Reading replacements in a minibinder against a bdelloid SCP domain

Target, an SCP domain-containing protein from Bdelloidea: MYNKVLNDLLYSHNFYRAHHSAPSLVISQRLNFIAQKYAEHLAATSKFEHSGNTFGNEPLGENLFMQWISEGRVPVSGREAAKNWYGEIELYDFKHPRYSEDTGHFTQMIWQSSQKMGVGVALSANGREVYIVTNYYPVGNIINPGYFERNVLPVKL

Starting design, a 91-residue minibinder: DEVKNFTVKLPSGATIDMEIRKRGDRIRVVVDASEDVNLREIFEAVFKVVSENFDPEDVQEMEFELRENGKRLTGEFSPGGLIFTAAKSSR

Computed backbone of the complex, before any changes:
């Protein structure tokens, strides 16, 4: 389960990043550990909020995804998480680059300067909920002037 | 449009309010809950209320909103039952 989700998320990120002229991400085992501990916390509490976790003293990017199913066992798909996050491209205006709550997953995914990624995946005790956490370093979605223009590029060609 | 309002007491002791608006085979659920109420209780409450008040054969899609929370939420029916999806990004 975990290895498939991790591999699908890395592949999906790097597939999308290539289309947006962003360098490939590499997996960080330290970020995997951080993301996994938080995914377990989310699965235990269902308090769906950002971790505030850091990489040393530095901030991290963070995308969260969860699903809940009314009966049976929840499907677990890194590809579905990536598709959900990336789909925000339909709302992003490349002529007016900026942060928006509606596009922040997409912009973090393709953020040029982010280099490392970590993945956490956890199920609730009854198997009806899945929580997927990705962390990114260096952090994306920096709102200071010029950062979105340089880091969120349109699809090439 | 068929509009119904509910106040639900959760197992944690908290209460939430929800407005459910039905238009054809789609419903829109707007939930008003404090930030310390977890998604599990909210989803279970929404599922219970929807199941008790609407015929599942008459509902094909669900939109879901948590008021003033900033979370992006969706609901859909699948062969495995009702699935809720949520996502959140950091700045």
């Amino acid at each position: 389960m975990y290895n498939k989700v991790l591999n699908d998320l890395l592949y999906s990120h790097n597939f999308y990043r290539a289309h947006h002229s962003a360098p490939s991400l590499v997996i960080s085992q330290r970020l995997n550990f951080i993301a996994q501990k938080y995914a377990e916390h989310l699965a235990a509490t269902s308090k769906f909020e950002h971790s505030g976790n850091t990489f040393g003293n530095e901030p991290l990017g963070e995308n969260l995804f969860m699903q809940w199913i009314s009966e049976g066992r929840v499907p677990v798909s890194g590809r579905e998480a990536a598709k959900n996050w990336y789909g925000e491209i339909e709302l992003y205006d490349f002529k007016h680059p900026r942060y928006s709550e509606d596009t922040g997953h997409f912009t973090q995914m393709i953020w040029q300067s982010s280099q490392k990624m970590g993945v956490g995946v956890a199920l609730s005790a009854n198997g009806r909920e899945v929580y997927i956490v990705t962390n990114y370093y260096p952090v994306g979605n920096i709102i200071n002037p010029g950062y979105f223009e340089r880091n969120v590029l349109p699809v090439k060609l | 449009d068929e509009v119904k309002n509910f106040t639900v007491k959760l197992p944690s002791g908290a209460t939430i309010d929800m407005e459910i608006r039905k238009r054809g085979d789609r419903i829109r659920v707007v939930v008003d809950a404090s930030e310390d109420v977890n998604l599990r209780e909210i989803f279970e409450a929404v599922f219970k209320v929807v199941s008790e008040n609407f015929d599942p054969e008459d509902v094909q899609e669900m939109e879901f909103e948590l008021r003033e929370n900033g979370k992006r939420l969706t609901g859909e029916f699948s062969p495995g039952g009702l699935i809720f999806t949520a996502a959140k990004s950091s700045r």

The binder's last strand pairs with the target strand containing L64, M66 and W68. Its first helix lies against target S46, M66 and W68, and its tail reaches target H50, E62 and H105. Every structure and outcome here is computed, with no experimental confirmation. Each variant is built on and compared with the current lead, initially the starting design. Replacements always refer to the binder.

1. Q: Binder F47, in the first helix, packs against target W68 and S70. Should I expect F47H to leave binding intact, or change it?

A: Change it, for the worse, in the prediction. Histidine touches the same residues, but the binder shifts and its E44 leaves target W68. The smaller, more polar ring may suit this arrangement less well.

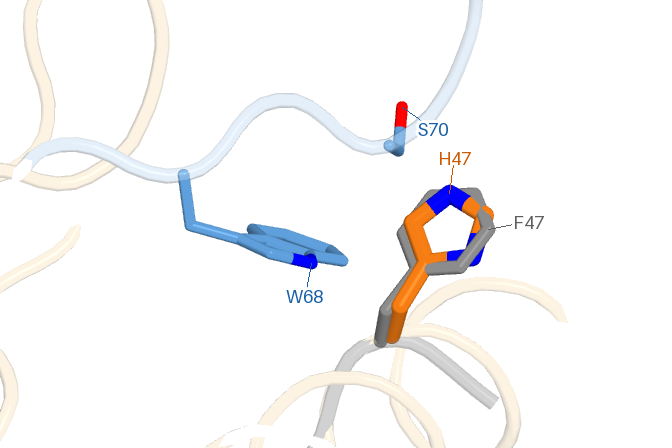
F47H beside target W68 and S70, with the old side chain gray, the new one orange and target residues blue. In every panel, a dashed line is a polar contact in that particular model; only those that persist from model to model count as bonds in the text.

2. Q: Binder K71 rests on target F48, R72 bonds with target N84 and E88, and I83 lies against target Q67, I69 and P75. Does K71W+R72I+I83Y weaken or strengthen the predicted grip?

A: It weakens the modelled grip. W71 and Y83 keep the packing, and Y83 adds a hydrogen bond to target Q67, but I72 makes no lasting contact. Losing arginine's salt bridge and hydrogen bond is a plausible cost, though it is not tested alone.

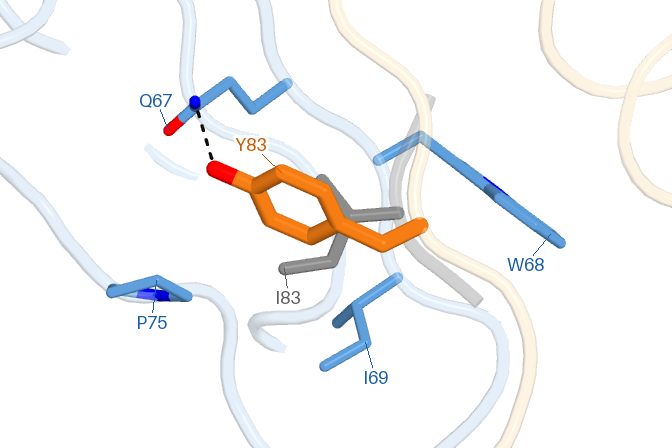
I83Y with target Q67, W68, I69 and P75.

3. Q: Binder F43, in the helix, covers target M66 and W68, F47 meets target W68 and S70, and loop residue G80 grazes target I69 and E71. Which bin fits the prediction for F43Q+F47H+G80K: stronger binder, weaker binder, or no change?

A: A much weaker predicted binder. The pose moves, and H47 and the K80 backbone both hydrogen-bond to target S70, but Q43 loses target M66. Those bonds probably cannot repay putting a polar amide on a hydrophobic patch.

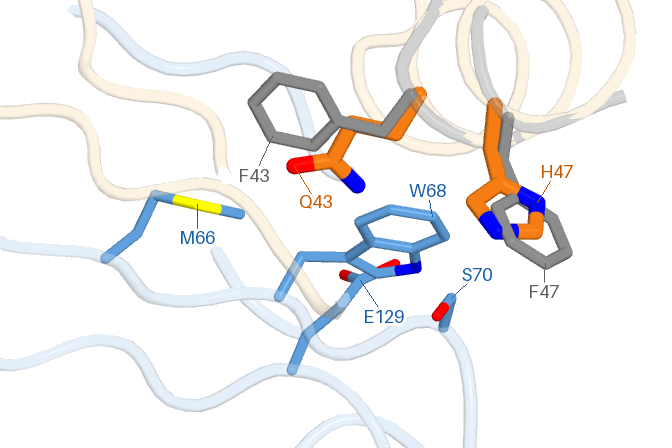
F43Q+F47H with target M66, W68, S70 and E129.

4. Q: Binder F43 and F47 both lean on target W68. Is F43Q+F47H positive, negative, or null for predicted affinity?

A: Strongly negative, most likely. No reliable pose emerges, so new contacts cannot be read. The loss is larger than with F47H alone, suggesting that glutamine at 43 adds a cost of its own.

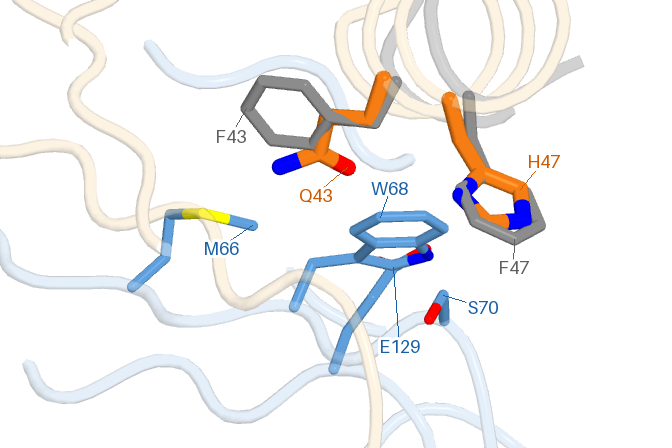
F43Q+F47H near target M66, W68, S70 and E129.

5. Q: Binder R40 bonds to target A43, S46 and E129. In the last strand, I83 contacts target Q67, I69 and P75, and F84 contacts target W68. Would R40K+I83L+F84L be expected to mature affinity?

A: No, it sharply erodes predicted affinity. Both leucines keep their predecessors' contacts, but K40 only brushes target S46 and E129, and binder L39 loses its backbone pairing with target S46. Lysine seems unable to reproduce arginine's branching hydrogen bonds, although the leucines may share the blame.

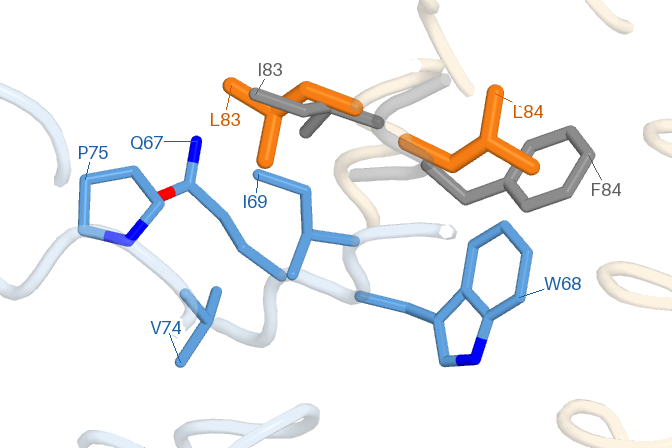
I83L+F84L with target Q67, W68, I69, V74 and P75.

6. Q: Binder S90, in the tail, hydrogen-bonds to target H50, E62 and N141. Should I expect S90N to preserve binding, or change it?

A: Change it, for the worse, as computed. Asparagine keeps the backbone bonds, packs against target E62 and moves its side-chain bond from the backbone of target E62 to that of L60. These contacts do not explain the decline.

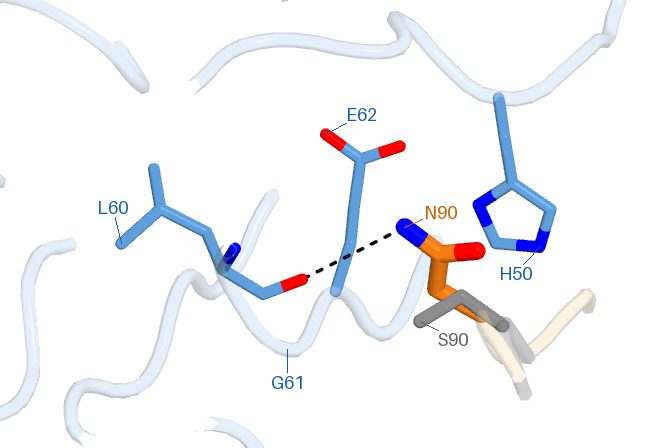
S90N with target H50, L60, G61 and E62.

7. Q: Binder N38, just before the helix, touches target T45, S46 and K47. F43 covers target M66 and W68, and S90 holds target H50, E62 and N141. Does N38M+F43Q+S90N loosen or tighten the modelled grip?

A: It loosens the predicted grip. M38 makes only glancing contact, Q43 loses target M66, and the binder shifts so that N90 lies along target V139 to I143. The polar residue at 43 is again a suspect, but the effects cannot be separated.

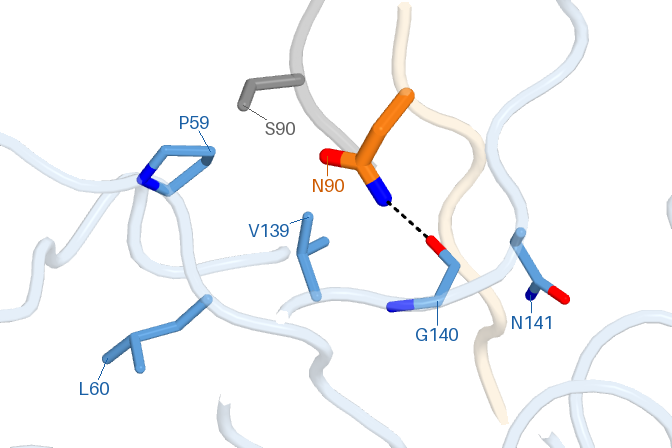
S90N near target L60, V139, G140 and N141, with the old binder laid onto the new pose.

8. Q: Binder F43 sits on target M66 and W68, strand residue K71 on target F48, and loop residue G81 just reaches target S70. Where does F43H+K71A+G81R sort in the prediction: stronger, weaker, or no change?

A: Much weaker, as modelled. H43 and A71 keep the same partners, and R81 meets target I69, while binder I83 loses target Q67. Histidine's polarity may be unwelcome at 43 even with a ring retained, though either companion could contribute.

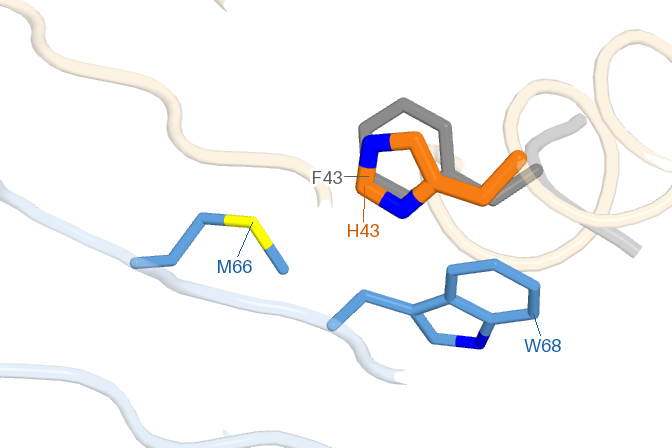
F43H with target M66 and W68.

9. Q: Binder F43 spans target M66 and W68. How does F43L rate for predicted affinity: positive, negative, or null?

A: Positive, most likely, and it becomes the current lead. Leucine touches only target W68, and the binder resettles, with L73 on target F48 and S78 and G80 bonding to target Q67. Since leucine gives up M66 just as glutamine does, hydrophobic character probably matters more here than that particular contact.

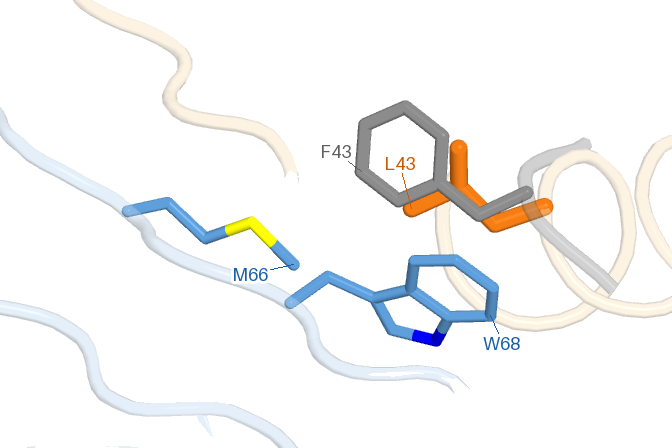
F43L with target M66 and W68.

10. Q: In the current lead, binder F47 meets target W68 and S70, strand residue A87 sits by target H50, G104 and H105, and S90 lies along target V139, N141 and I143. Would F47H+A87K+S90N be expected to mature affinity?

A: Yes, it matures predicted affinity, and all three replacements join the current lead. H47 keeps its partners while the binder shifts again. K87 packs against target W85 and H105, hydrogen-bonds to N84 and forms a salt bridge with E88, and N90 settles by target H50 and E62. Because F47H and S90N each hurt the starting design, the lysine is the likeliest source of the gain, but it is not isolated.

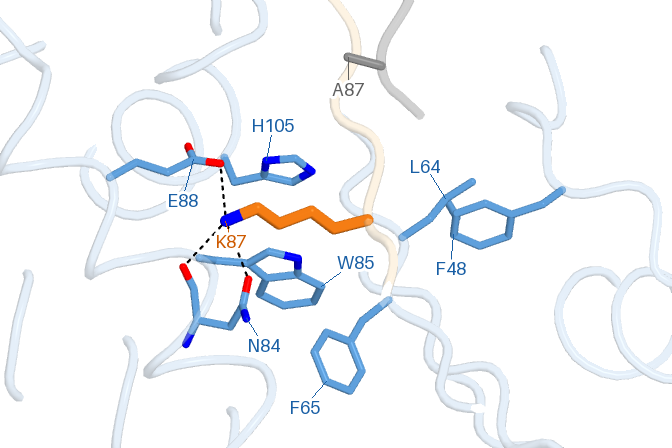
A87K with target N84, W85, E88 and H105, with the old binder laid onto the new pose.

11. Q: Binder L43 rests on target W68, while strand residue V31 and loop residue E57 make no regular target contact. Should I expect V31A+L43Q+E57R to leave binding intact, or change it?

A: Change it, much for the worse, in the prediction. Q43 still touches target W68, but binder F77 leaves that ring, E44 loses its hydrogen bond to it, and L73 leaves target F48. A31 and R57 stay off the interface. Glutamine probably unsettles the hydrophobic cluster, though V31A could also loosen the fold.

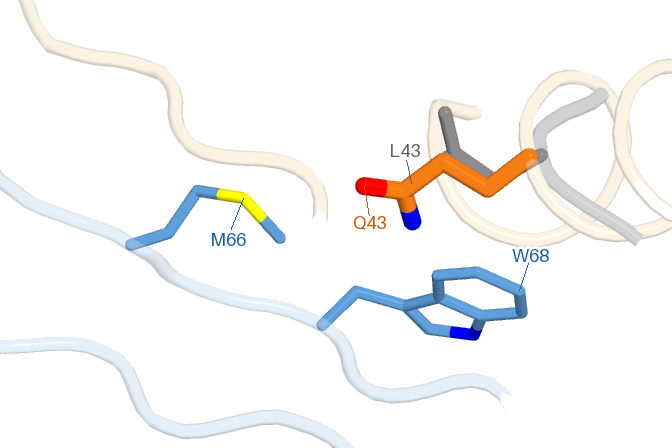
L43Q with target M66 and W68.

12. Q: Binder N90 contacts target H50, L60, G61, E62 and N141. Does N90S weaken or strengthen the predicted grip?

A: Neither, the modelled grip is essentially unchanged, and the current lead keeps N90. Serine loses target L60 and G61 but retains the backbone bonds to H50, E62 and N141. Asparagine's extra contacts seem to add little, so it is unlikely to explain the gain in variant 10.

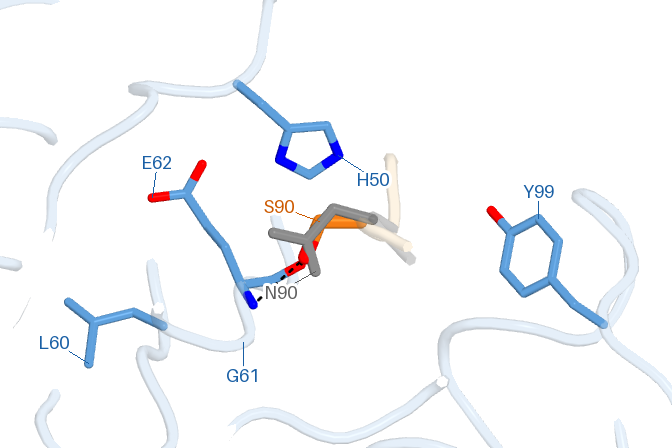
N90S with target H50, L60, G61, E62 and Y99.

13. Q: Binder F84 packs against target M66 and W68 and pairs with the W68 backbone. Which predicted bin takes F84V: stronger binder, weaker binder, or no change?

A: Weaker binder, as computed. Valine keeps its contacts with target W68 but misses M66, and binder L73 and F77 lose their hold on target F48 and W68. Although valine suits strands, it is probably too small to fill this space.

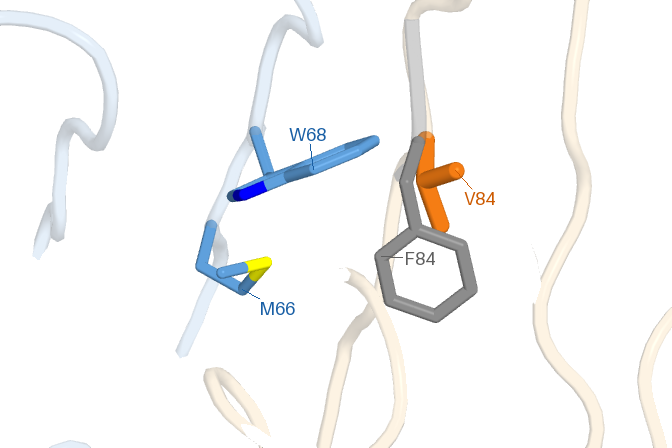
F84V with target M66 and W68.

14. Q: Binder L39, in the helix, contacts target S46 and M66. K87 engages target N84, W85, E88 and H105, and its strand neighbor S89 bonds to target H50, Y99 and H105. Is L39N+K87Q+S89Q positive, negative, or null for modelled affinity?

A: Strongly negative, most likely. N39 loses target M66. Q87 gives up the salt bridge and occupies the former place of S89, Q89 touches only target Y99, and binder K88 no longer pairs with target L64. The strand's end appears to slip out of register, perhaps for want of the lysine anchor or a small residue at 89.

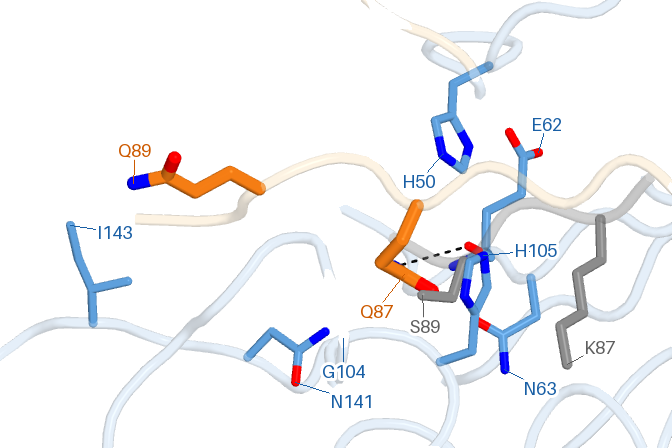
K87Q+S89Q with target H50, E62, G104 and H105, with the old binder laid onto the new pose.

15. Q: Binder G24 lies in a loop without lasting target contact, and N38 touches target S46. Would G24R+N38M be expected to mature affinity?

A: Yes, predicted affinity rises, and both replacements enter the current lead. R24 stays off the interface and M38 still touches target S46. Nearby, binder E35 and L39 gain backbone hydrogen bonds to target K47 and S46. Methionine may help seat this stretch, but an indirect effect of R24 cannot be excluded.

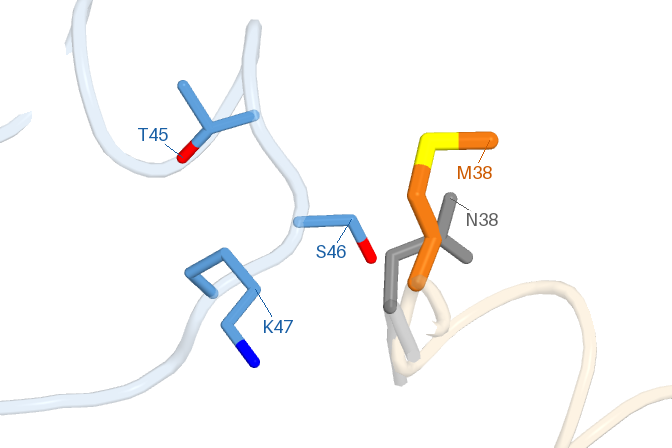
N38M with target T45, S46 and K47.

16. Q: Binder I83 packs against target I69, while strand residue K9 and loop residue Q60 have no regular target partner. Should I expect K9T+Q60M+I83L to preserve binding, or change it?

A: Predicted binding stays about the same, and the current lead stands. T9 and M60 remain off the interface. L83 adds packing on target Q67 and P75, while binder K88 and S89 lose hydrogen bonds to target F48 and Y99. Position 83 seems to accept either hydrophobic isomer.

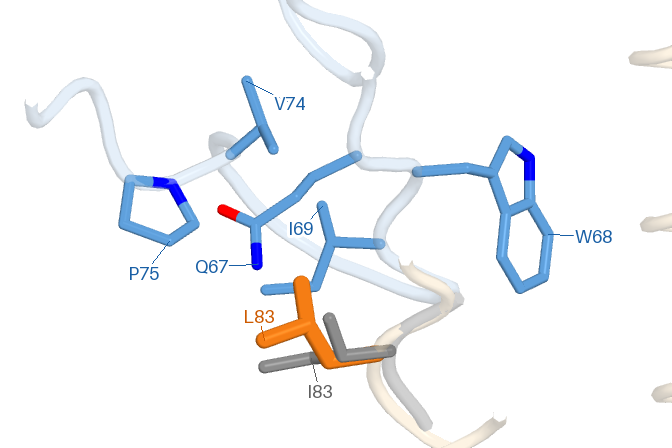
I83L with target Q67, W68, I69, V74 and P75.

17. Q: Binder L43 leans on target W68, and strand residue E61 makes no lasting target contact. Does L43Q+E61K weaken or strengthen the modelled grip?

A: It greatly weakens the predicted grip. Q43 still meets target W68 and K61 finds no partner, while binder E35 and S89 lose bonds to target K47 and Y99. The contacts explain little, but the recurring losses with glutamine point to its polarity.

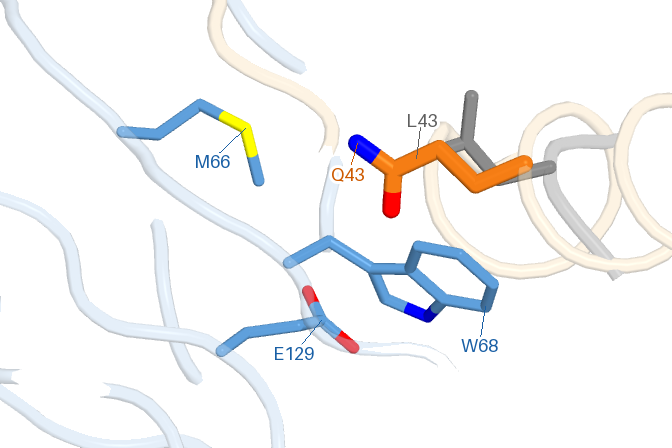
L43Q with target M66, W68 and E129.

18. Q: The backbone of binder E35, in a loop, bonds to target K47, and L43 rests on target W68. How does E35K+L43Q sort in the prediction: stronger, weaker, or no change?

A: Far weaker, as computed, and no dependable pose is found. Glutamine at 43 is the likely culprit, and a new positive charge near target K47 might add repulsion.

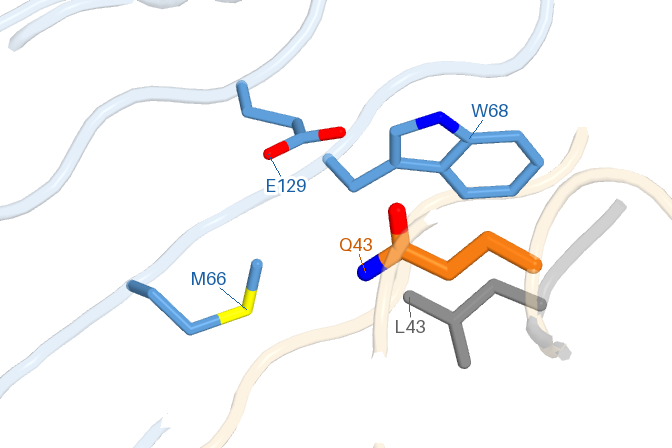
L43Q near target M66, W68 and E129.

The best design is variant 15, which carries G24R+N38M+F43L+F47H+A87K+S90N. It has a confidently modelled interface and is predicted to bind far better than the starting design.

Final sequence: DEVKNFTVKLPSGATIDMEIRKRRDRIRVVVDASEDVMLREILEAVHKVVSENFDPEDVQEMEFELRENGKRLTGEFSPGGLIFTAKKSNR

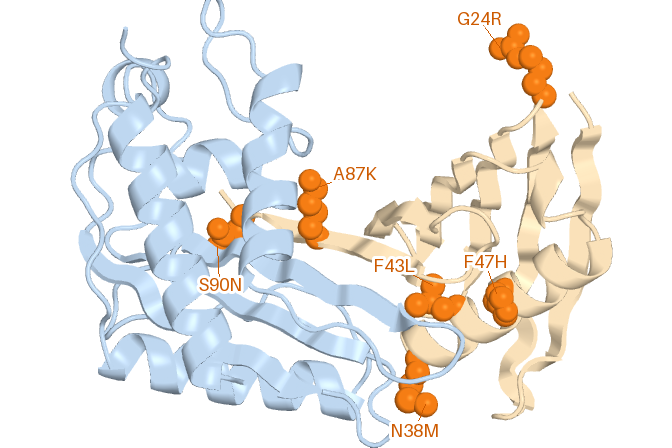
The final complex, with the target pale blue, the binder pale orange and side chains that differ from the start as orange spheres.

The predictions favor a binder whose last strand pairs with target L64, M66 and W68, backed by hydrophobic side chains around target F48, M66 and W68. On the binder, position 43 does better with leucine than phenylalanine, and 84 does better with phenylalanine than valine, while L73 and F77 complete the patch.

Polar anchors flank this center. The favored binder has arginine at 40 for target A43, S46 and E129, lysine at 87 for target N84 and E88, a small serine at 89 beside target H105, and methionine at 38 beside target S46, although each was varied only alongside other replacements. Binder position 83 appears to accept isoleucine or leucine, while the merits of histidine at 47 and asparagine at 90 depend on the surrounding design.

Above all, the predictions advise against a polar residue at binder position 43, since every variant with glutamine or histidine there fares worse. They also disfavor shrinking F84 to valine and combinations that strip away R40, K87 or S89.